A surface that mixes greasy side chains with exposed backbone and charged groups poses a double problem: a binder has to cover the hydrophobic parts while finding partners for the polar atoms it takes away from water. The site considered here, on a fluoroacetyl-CoA-specific thioesterase-like domain-containing protein from Thermotogota, was such a surface. Its helices presented leucine, methionine, proline and phenylalanine, alongside a polar strand and an acidic loop.

The target sequence was: MTNLELLRGQSKTVERVVDESCLWNEDQEMAMFSYASTSGLSALVFHVAYEMIQPFLDENEVSVVIAADVRHISPVHVSERLAVGVKVIDIQDNRIKMRGVIMKGESKVLEMEFVRAVVSRNYLRRISIEKTT

The starting binder was a nanobody (VHH) of 118 residues: QVQLQESGGGLVQAGGSLRLSCAASGYTSGIQVTGWYRQAPGKEREFVAAIYRDGDTNYADSVKGRFTISRDNAKNTVYLQMNSLKPEDTAVYYCAAIVRSPDGRAYWGQGTQVTVSS

Modelled complex:
Amino acid sequence: MTNLELLRGQSKTVERVVDESCLWNEDQEMAMFSYASTSGLSALVFHVAYEMIQPFLDENEVSVVIAADVRHISPVHVSERLAVGVKVIDIQDNRIKMRGVIMKGESKVLEMEFVRAVVSRNYLRRISIEKTT
Amino acid sequence: QVQLQESGGGLVQAGGSLRLSCAASGYTSGIQVTGWYRQAPGKEREFVAAIYRDGDTNYADSVKGRFTISRDNAKNTVYLQMNSLKPEDTAVYYCAAIVRSPDGRAYWGQGTQVTVSS
């Protein structure tokens, strides 16, 4: 078993300000209201999880999201300050099952369950090189 | 390679406090995370607290507000301050260090017993 078992039971909560990269702009008329998109908010969760996991991996390993089930519960705007939390639910082989939540104060903004897979950097690099040659 | 030595365990009454220490030697510059884990008889090892190279800390839900992890870089020592101890905190406490290397090694101390009596 790899160092992944050391992640079992861990959780992390951080504060994040919603920046422009999260802007919901699919609808040109609604963009003026500066709502954050579900995908932008999801990325906040994914990045916090990445930061928690990577120090436990070796140099040739990286974690990637391979599945996510997202529920966007209430709207928020760009520039709002949010609490972003992640928790490790289960670990099997190279798969890390996680839960994520975004809170604005005591109000839930978004929740998700997602899976990260630990994969080889060298394998990914080699596939990319072979495709371009 | 890294060597870890725990100290500070013992017997304490419920409501009391203990401070555990984890002194690291050897290749300490490669440590990415230092953590405390515990194992009670007949139970699986469980996460307690971790401190990252950048100073971020994480805690298990069962210890938040009662335990504090900290680090003294000059002494290569990580501390676990345990307050408001409960009988369910009784366990062998292990220090672990995660070193980023080609073989992905975690290094462990030998453990220190903490016993909380009612």
């Amino acid at each position: 078993m790899t160092n992944l078992e050391l992640l079992r039971g861990q959780s992390k909560t951080v504060e994040r300000v919603v920046d422009e990269s999260c802007l919901w702009n699919e609808d040109q008329e609604m963009a003026m209201f500066s709502y954050a998109s579900t995908s932008g908010l999801s990325a906040l969760v994914f990045h916090v999880a990445y930061e928690m996991i990577q120090p436990f991996l070796d140099e040739n390993e990286v974690s990637v999201v391979i599945a996510a089930d997202v529920r966007h519960i209430s709207p928020v705007h760009v520039s709002e300050r949010l609490a972003v939390g992640v928790k490790v639910i289960d670990i099997q082989d190279n798969r890390i099952k996680m839960r994520g939540v975004i809170m604005k104060g005591e109000s839930k903004v978004l929740e998700m369950e997602f899976v990260r897979a630990v994969v080889s950097r060298n394998y990914l690099r080699r596939i990319s090189i072979e495709k371009t040659t | 390679q890294v060597q870890l030595q725990e100290s500070g365990g013992g017997l304490v009454q419920a409501g009391g406090s203990l401070r555990l220490s984890c002194a690291a030697s050897g290749y300490t510059s490669g440590i990415q995370v230092t953590g405390w884990y515990r194992q009670a008889p007949g139970k699986e090892r469980e996460f307690v607290a971790a401190i990252y190279r950048d100073g971020d800390t994480n805690y298990a839900d069962s210890v938040k507000g009662r335990f504090t992890i900290s680090r003294d870089n000059a002494k290569n020592t990580v501390y676990l301050q345990m307050n408001s101890l409960k009988p369910e905190d009784t366990a062998v406490y292990y220090c672990a260090a995660i070193v980023r290397s080609p073989d992905g090694r975690a290094y462990w101390g030998q453990g220190t017993q903490v016993t909380v009596s009612s």

All structures and changes in binding described here came from computation, with none measured experimentally. Residues are numbered sequentially along each chain, without an antibody numbering scheme. Each design added one substitution to the baseline, meaning the best sequence found up to that point.

The p.Ala106Gln variant's predicted affinity sank far below that of the starting baseline. Ala106, in the binder's CDR3 loop, had only grazed target Asn3 and Leu6, and with glutamine there the binder could not be placed reliably on the target. A lack of room for the longer side chain was one possible cause, although there were no dependable new contacts to confirm it.

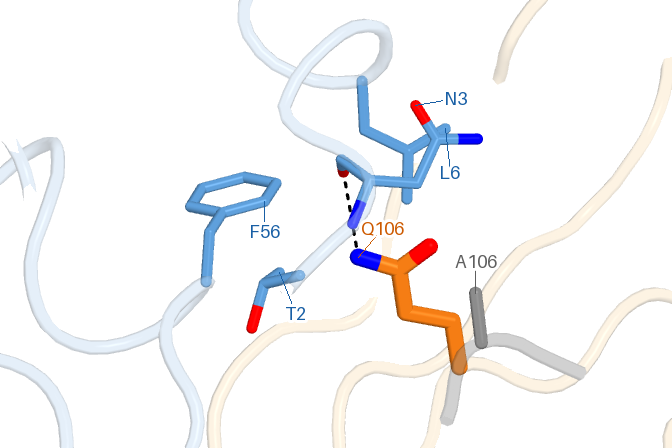
The p.Ala106Gln substitution is shown with the old side chain in gray, the new one in orange, and target Thr2, Asn3, Leu6 and Phe56 in blue. The close-ups each come from a single predicted structure, whose polar contacts are dashed; the text counts only contacts that most of the models share.

When p.Asn58Thr was made in CDR2, modelled recognition of the target improved. Asparagine had rested against target Lys12. Threonine kept that contact, added one with Ser11 and formed a hydrogen bond to Gln10. Its short branch, carrying both a hydroxyl and a methyl group, appeared well suited to bonding with this strand while lying close against it. Elsewhere, binder Gln32 eased away from target Pro55, and binder Arg100 left both target Glu59 and the similarly charged Arg121. This design became the baseline.

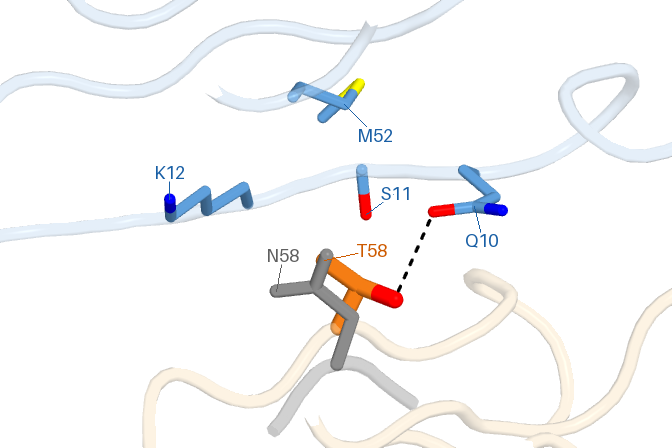
The p.Asn58Thr substitution is shown with target Gln10, Ser11, Lys12 and Met52.

On this new background, p.Ala106Gln left the nanobody a much weaker predicted binder. Where alanine had made only glancing contact, glutamine leaned on target Leu6 and hydrogen-bonded to the backbone of Asn3. However, the backbone of binder Gly104 lost its own hydrogen bond to Asn3. The larger residue may have gained its contacts by displacing the neighbouring loop, a reminder to inspect the surroundings of any new bond.

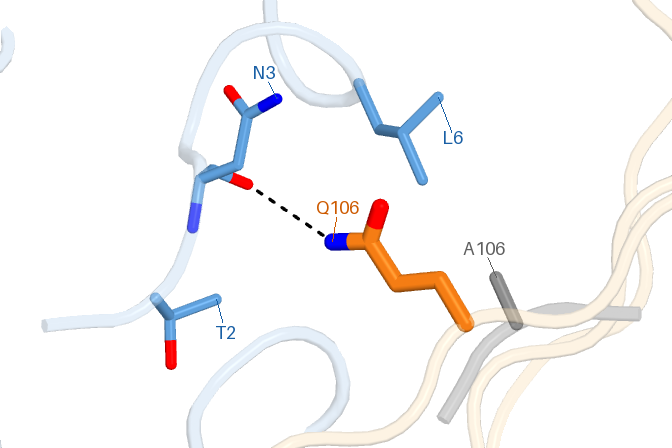
Target Thr2, Asn3 and Leu6 are drawn around p.Ala106Gln.

The binder with p.Gln32Asn, in CDR1, was a weaker computed hit than the baseline. Glutamine had only brushed target Pro55, whereas asparagine, one methylene shorter, settled against it. Binder Thr58 also gained packing with target Gln10, as did binder Arg100 with target Glu59. These added contacts did not explain the decline, and Gln32 was retained.

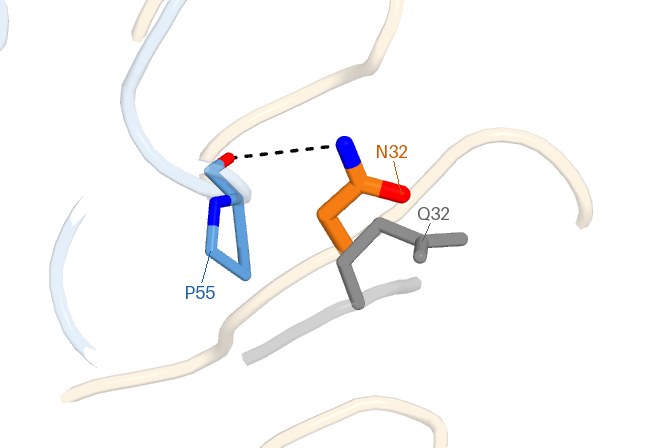
The p.Gln32Asn substitution appears beside target Pro55.

The p.Thr58Leu variant's affinity was predicted to fall far below the baseline. Threonine had hydrogen-bonded to target Gln10 and lain against Ser11 and Lys12, but leucine yielded no trustworthy model of the complex. Leucine is larger and has no polar side-chain group, and either property could have been a handicap beside this strand.

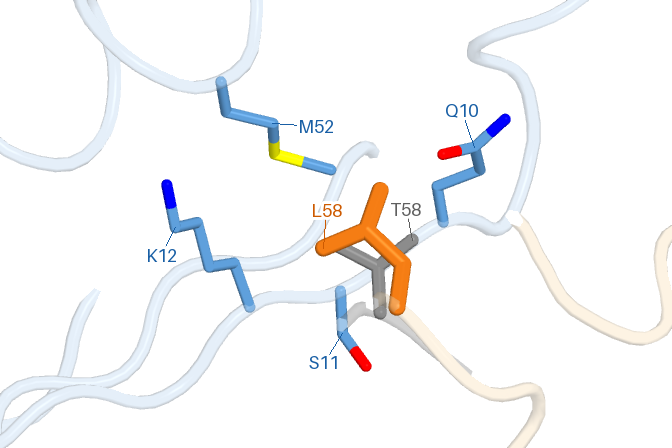
This view of p.Thr58Leu includes target Gln10, Ser11, Lys12 and Met52.

With p.Val33Ala in CDR1, predicted recognition deteriorated sharply. Valine had nestled against target Pro55 and Phe56, a hydrophobic pair on a helix, and the alanine variant had no well-defined binding arrangement. Removing valine's two methyl groups probably left that patch poorly covered, sacrificing both close packing and the benefit of excluding water.

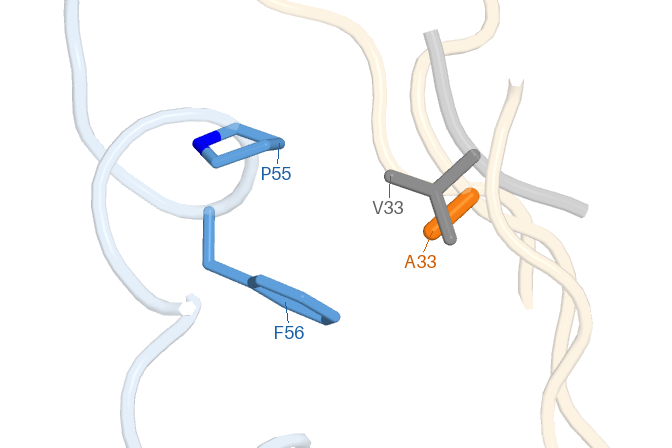
The p.Val33Ala substitution is shown with target Pro55 and Phe56.

The p.Thr58His substitution left the nanobody a far weaker binder in the calculations. Like threonine, histidine hydrogen-bonded to target Gln10 and touched Lys12, but it met Met52 instead of Ser11. Binder Asp56 lost its packing against target Lys12, and binder Gly104 its backbone bond to target Asn3. A bond to Gln10 was therefore insufficient, and the bulky ring may have shifted how the whole nanobody sat.

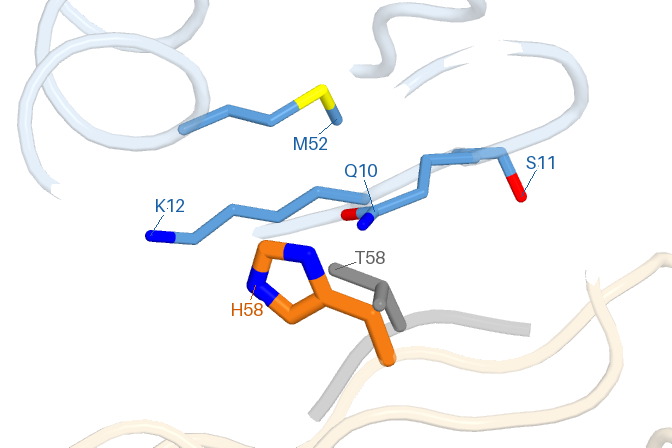
Target Gln10, Ser11, Lys12 and Met52 accompany p.Thr58His in this close-up.

The binder carrying p.Tyr52Phe, in CDR2, was predicted to be a much weaker hit than the baseline. Tyrosine had done two jobs, hydrogen-bonding to target Gln10 and the backbone of Met52 while packing against Met52, Pro55 and Phe56. With phenylalanine, no convincing complex emerged. Because the two residues differ only by a hydroxyl, the result suggested that this group's hydrogen bonds helped anchor the interface.

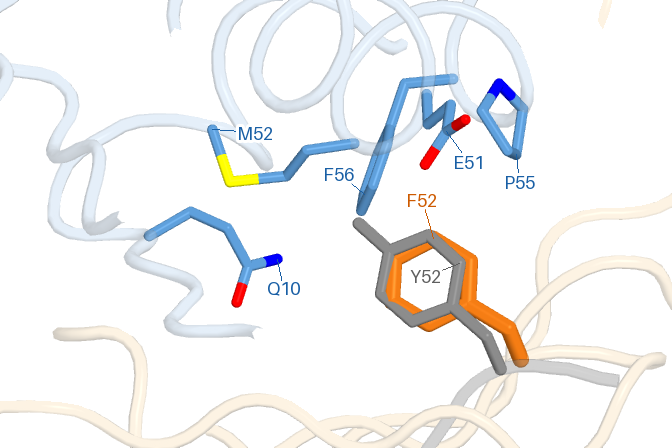
The p.Tyr52Phe substitution is shown among target Gln10, Glu51, Met52, Pro55 and Phe56.

The p.Tyr52Arg variant's expected affinity dropped below the baseline. Arginine reproduced the hydrogen bonds to target Gln10 and the Met52 backbone, but of tyrosine's packing partners it kept only Pro55. Binder Thr58 lost contact with target Ser11, while binder Ile98 and Arg100 picked up target Leu6 and Glu59, respectively. The penalty was milder than with phenylalanine, suggesting that the polar bonds mattered most here and that the ring supplied useful packing as well. Tyrosine, which offered both, stayed.

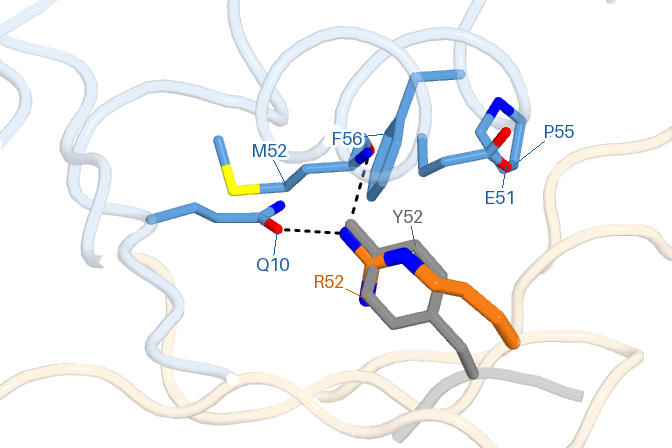
This close-up places p.Tyr52Arg among target Gln10, Glu51, Met52, Pro55 and Phe56.

Once p.Gly104Ala was introduced into CDR3, computed recognition improved. Glycine's backbone hydrogen bond to target Asn3 was preserved, and alanine added a backbone bond to Asp58 and packing against Phe56. Nearby, binder Arg100 bonded to the backbone of target Leu57 and binder Pro102 met target Glu59, although binder Asp103 approached the like charge of target Asp58. The added methyl plausibly filled space beside the aromatic ring, and replacing flexible glycine may also have steadied the loop. The baseline now carried Thr58 and Ala104.

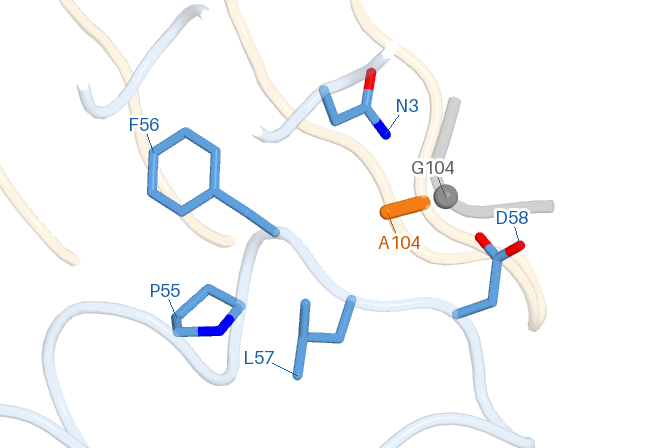
The p.Gly104Ala substitution is shown with target Asn3, Pro55, Phe56, Leu57 and Asp58.

Added to that baseline, p.Ala106Gln made the nanobody a much poorer predicted binder. Glutamine pressed against target Leu6, which alanine had only skimmed along with Asn3. Meanwhile, binder Pro102 lost target Glu59, and binder Asp103 lost both its packing with target Asp58 and its bond to the Glu59 backbone. Glutamine had now fared badly on three backgrounds, consistent with CDR3 needing a small residue here to sit properly.

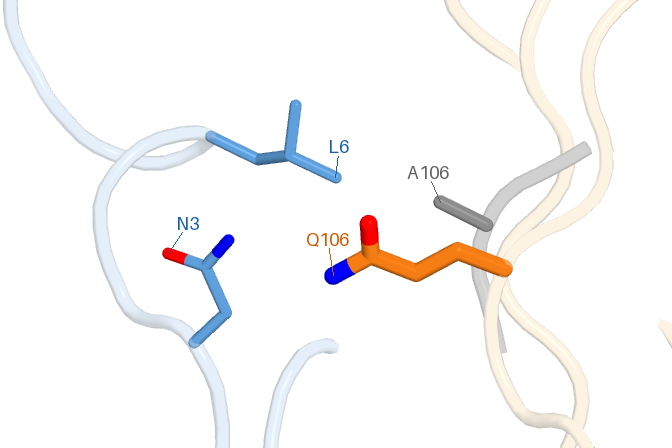
Target Asn3 and Leu6 are drawn beside p.Ala106Gln.

The binder with p.Val33Ala, now alongside Ala104, was a far weaker modelled hit than the baseline. Trimming the valine that lay against target Pro55 and Phe56 again left the binding geometry unresolved. The extra contact between binder Ala104 and target Phe56 apparently could not make up for it.

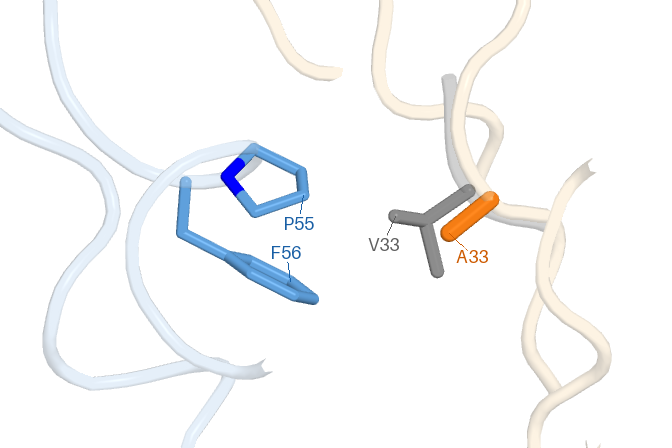
This view shows p.Val33Ala next to target Pro55 and Phe56.

The p.Thr58Ile variant's computed affinity fell far beneath the baseline. Threonine's bond to target Gln10 and its packing along Ser11 and Lys12 gave way to a complex too uncertain to interpret. Isoleucine branches at the same carbon as threonine, so branching alone did not suffice. Taken with asparagine, leucine and histidine, it suggested that this position favored threonine's particular combination of compact shape and a well-placed hydroxyl.

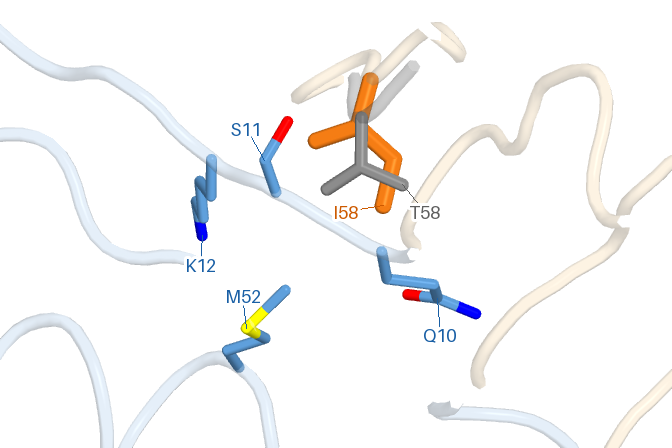
The p.Thr58Ile substitution appears with target Gln10, Ser11, Lys12 and Met52.

When p.Tyr59Arg was made in CDR2, recognition of the target was predicted to improve. Tyrosine and arginine both used their main chain to hydrogen-bond with target Ser11, including a backbone-to-backbone bond, an interaction open to many residue types. The only contact change was the loss of a hydrogen bond from binder Lys64 to target Ser11, so the contacts did not account for the gain. Arg59 joined Thr58 and Ala104 in the baseline.

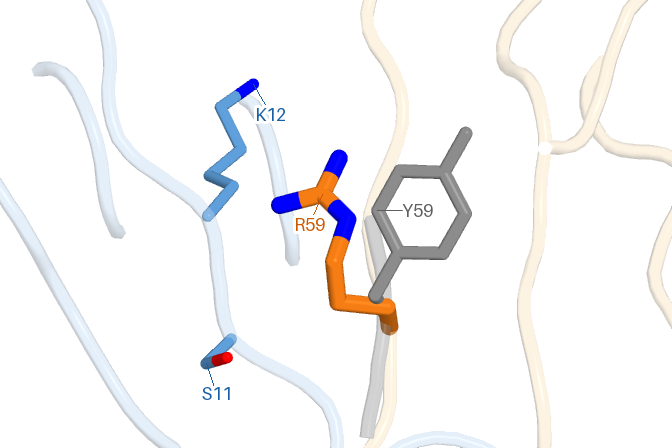
The p.Tyr59Arg substitution is shown beside target Ser11 and Lys12.

In CDR1, p.Gly30Ser left the nanobody about as good a predicted binder as before. Neither glycine nor serine made persistent contact with the target, so the added hydroxyl presumably had nothing there to engage. The substitution was not carried forward.

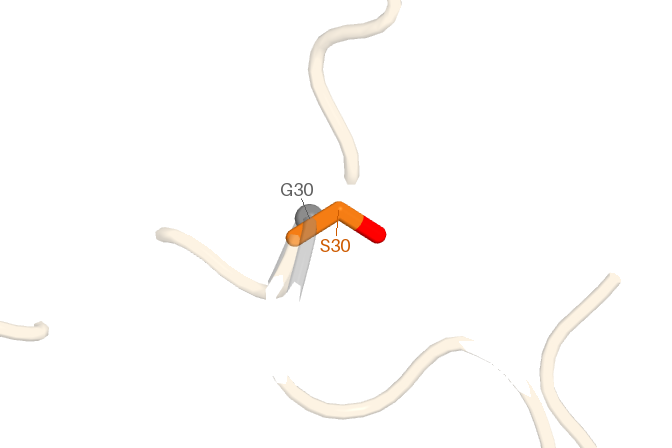
The p.Gly30Ser substitution is shown with no target residue near enough to draw.

The binder with p.Asp103Lys, in CDR3, was computed to be a hit comparable to the baseline. Aspartate had lain against target Asp58 despite their shared negative charge, and had hydrogen-bonded to the Glu59 backbone. Lysine kept the packing and formed a salt bridge with Asp58, but gave up the bond to Glu59.

Elsewhere, binder Gln32 gained contact with target Pro55, binder Asp61 bonded to target Ser11, and binder Arg100 traded packing on target Pro55 for a bond to the Gln54 backbone. Binder Ala104 lost its contact with target Phe56. Gains and losses may have cancelled, particularly as surface salt bridges compete with water and often contribute little. Asp103 was retained.

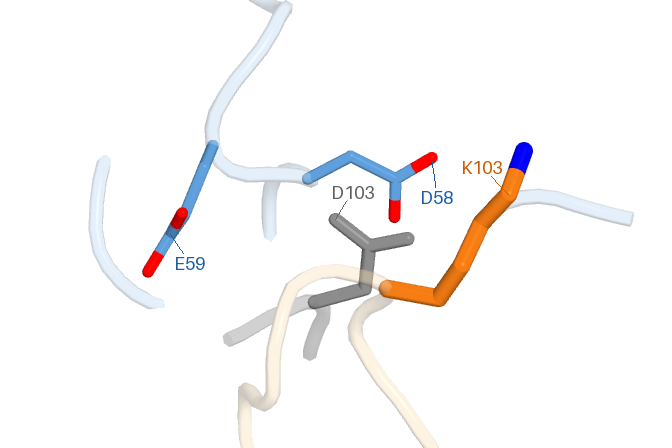
Target Asp58 and Glu59 are drawn with p.Asp103Lys.

The p.Arg105Asn variant's predicted affinity stayed roughly level with the baseline. At this CDR3 position, both residues made only faint contact with target Asn3. Binder Arg100 exchanged its packing against target Pro55 for hydrogen bonds to the backbones of Gln54 and Pro55, with no evident net benefit. The baseline kept Arg105.

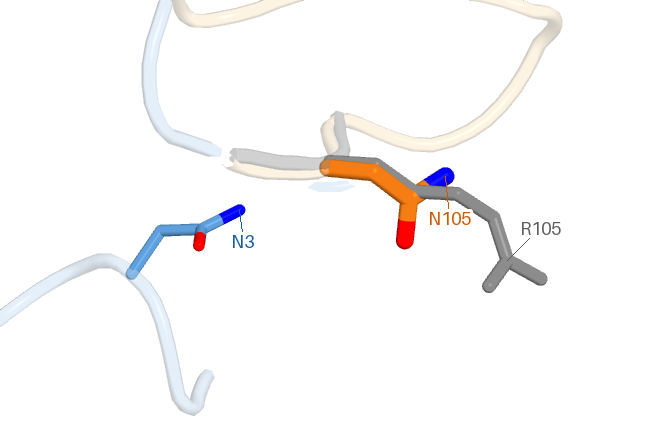
The p.Arg105Asn substitution appears beside target Asn3.

With p.Thr34Met in CDR1, modelled recognition continued essentially unaltered. Although next in sequence to binder Val33, neither threonine nor methionine engaged the target consistently, which probably explained the indifference to a longer, less polar side chain. Thr34 remained.

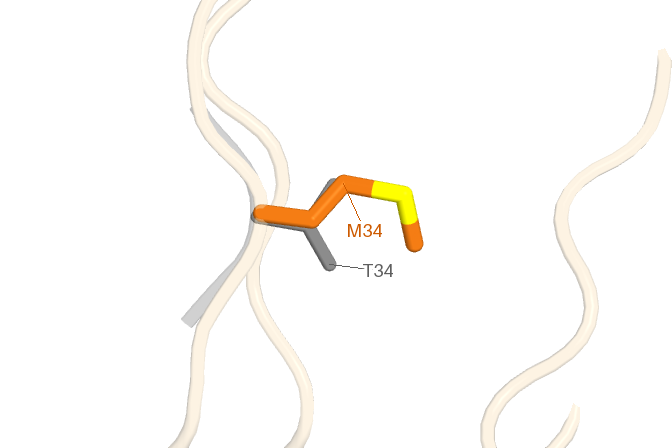
This close-up shows p.Thr34Met, with no target residue within drawing distance.

The best design overall combined p.Asn58Thr, p.Gly104Ala and p.Tyr59Arg. It was predicted to bind far better than the starting nanobody, and its interface was modelled with confidence.

Its sequence was: QVQLQESGGGLVQAGGSLRLSCAASGYTSGIQVTGWYRQAPGKEREFVAAIYRDGDTTRADSVKGRFTISRDNAKNTVYLQMNSLKPEDTAVYYCAAIVRSPDARAYWGQGTQVTVSS

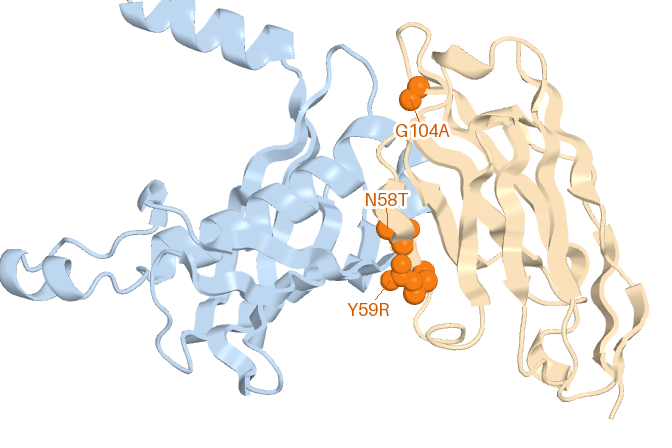
The whole final complex is shown with the target in pale blue, the binder in pale orange, and the side chains that differ from the start as orange spheres.

Taken together, the predictions favored a binder that covered target Pro55 and Phe56 with closely fitting hydrophobic groups. Binder Val33 and Tyr52 touched both, while Ile98 and the small methyl of Ala104 met Phe56. Binder position 52 did best with an aromatic ring that could also hydrogen-bond. Along the target strand from Gln10 to Lys12, the preference was for compact, hydroxyl-bearing threonine at binder position 58, with arginine favored over tyrosine at 59 for reasons that remained unclear.

The modelled interface also drew on binder Tyr37 and Trp108 against target Leu6, binder Phe47 against target Gly9 and Gln10, and salt bridges from binder Asp56 and Asp61 to target Lys12 and Lys87, respectively, although none of these positions was varied. The substitutions tried at binder positions 30, 34, 103 and 105 made little difference. Within the binder, the predictions argued against shortening Gln32 or replacing Tyr52 with arginine, and most strongly against shrinking Val33, removing the Tyr52 hydroxyl, placing a bulkier or purely hydrophobic residue at 58, or enlarging Ala106 to glutamine.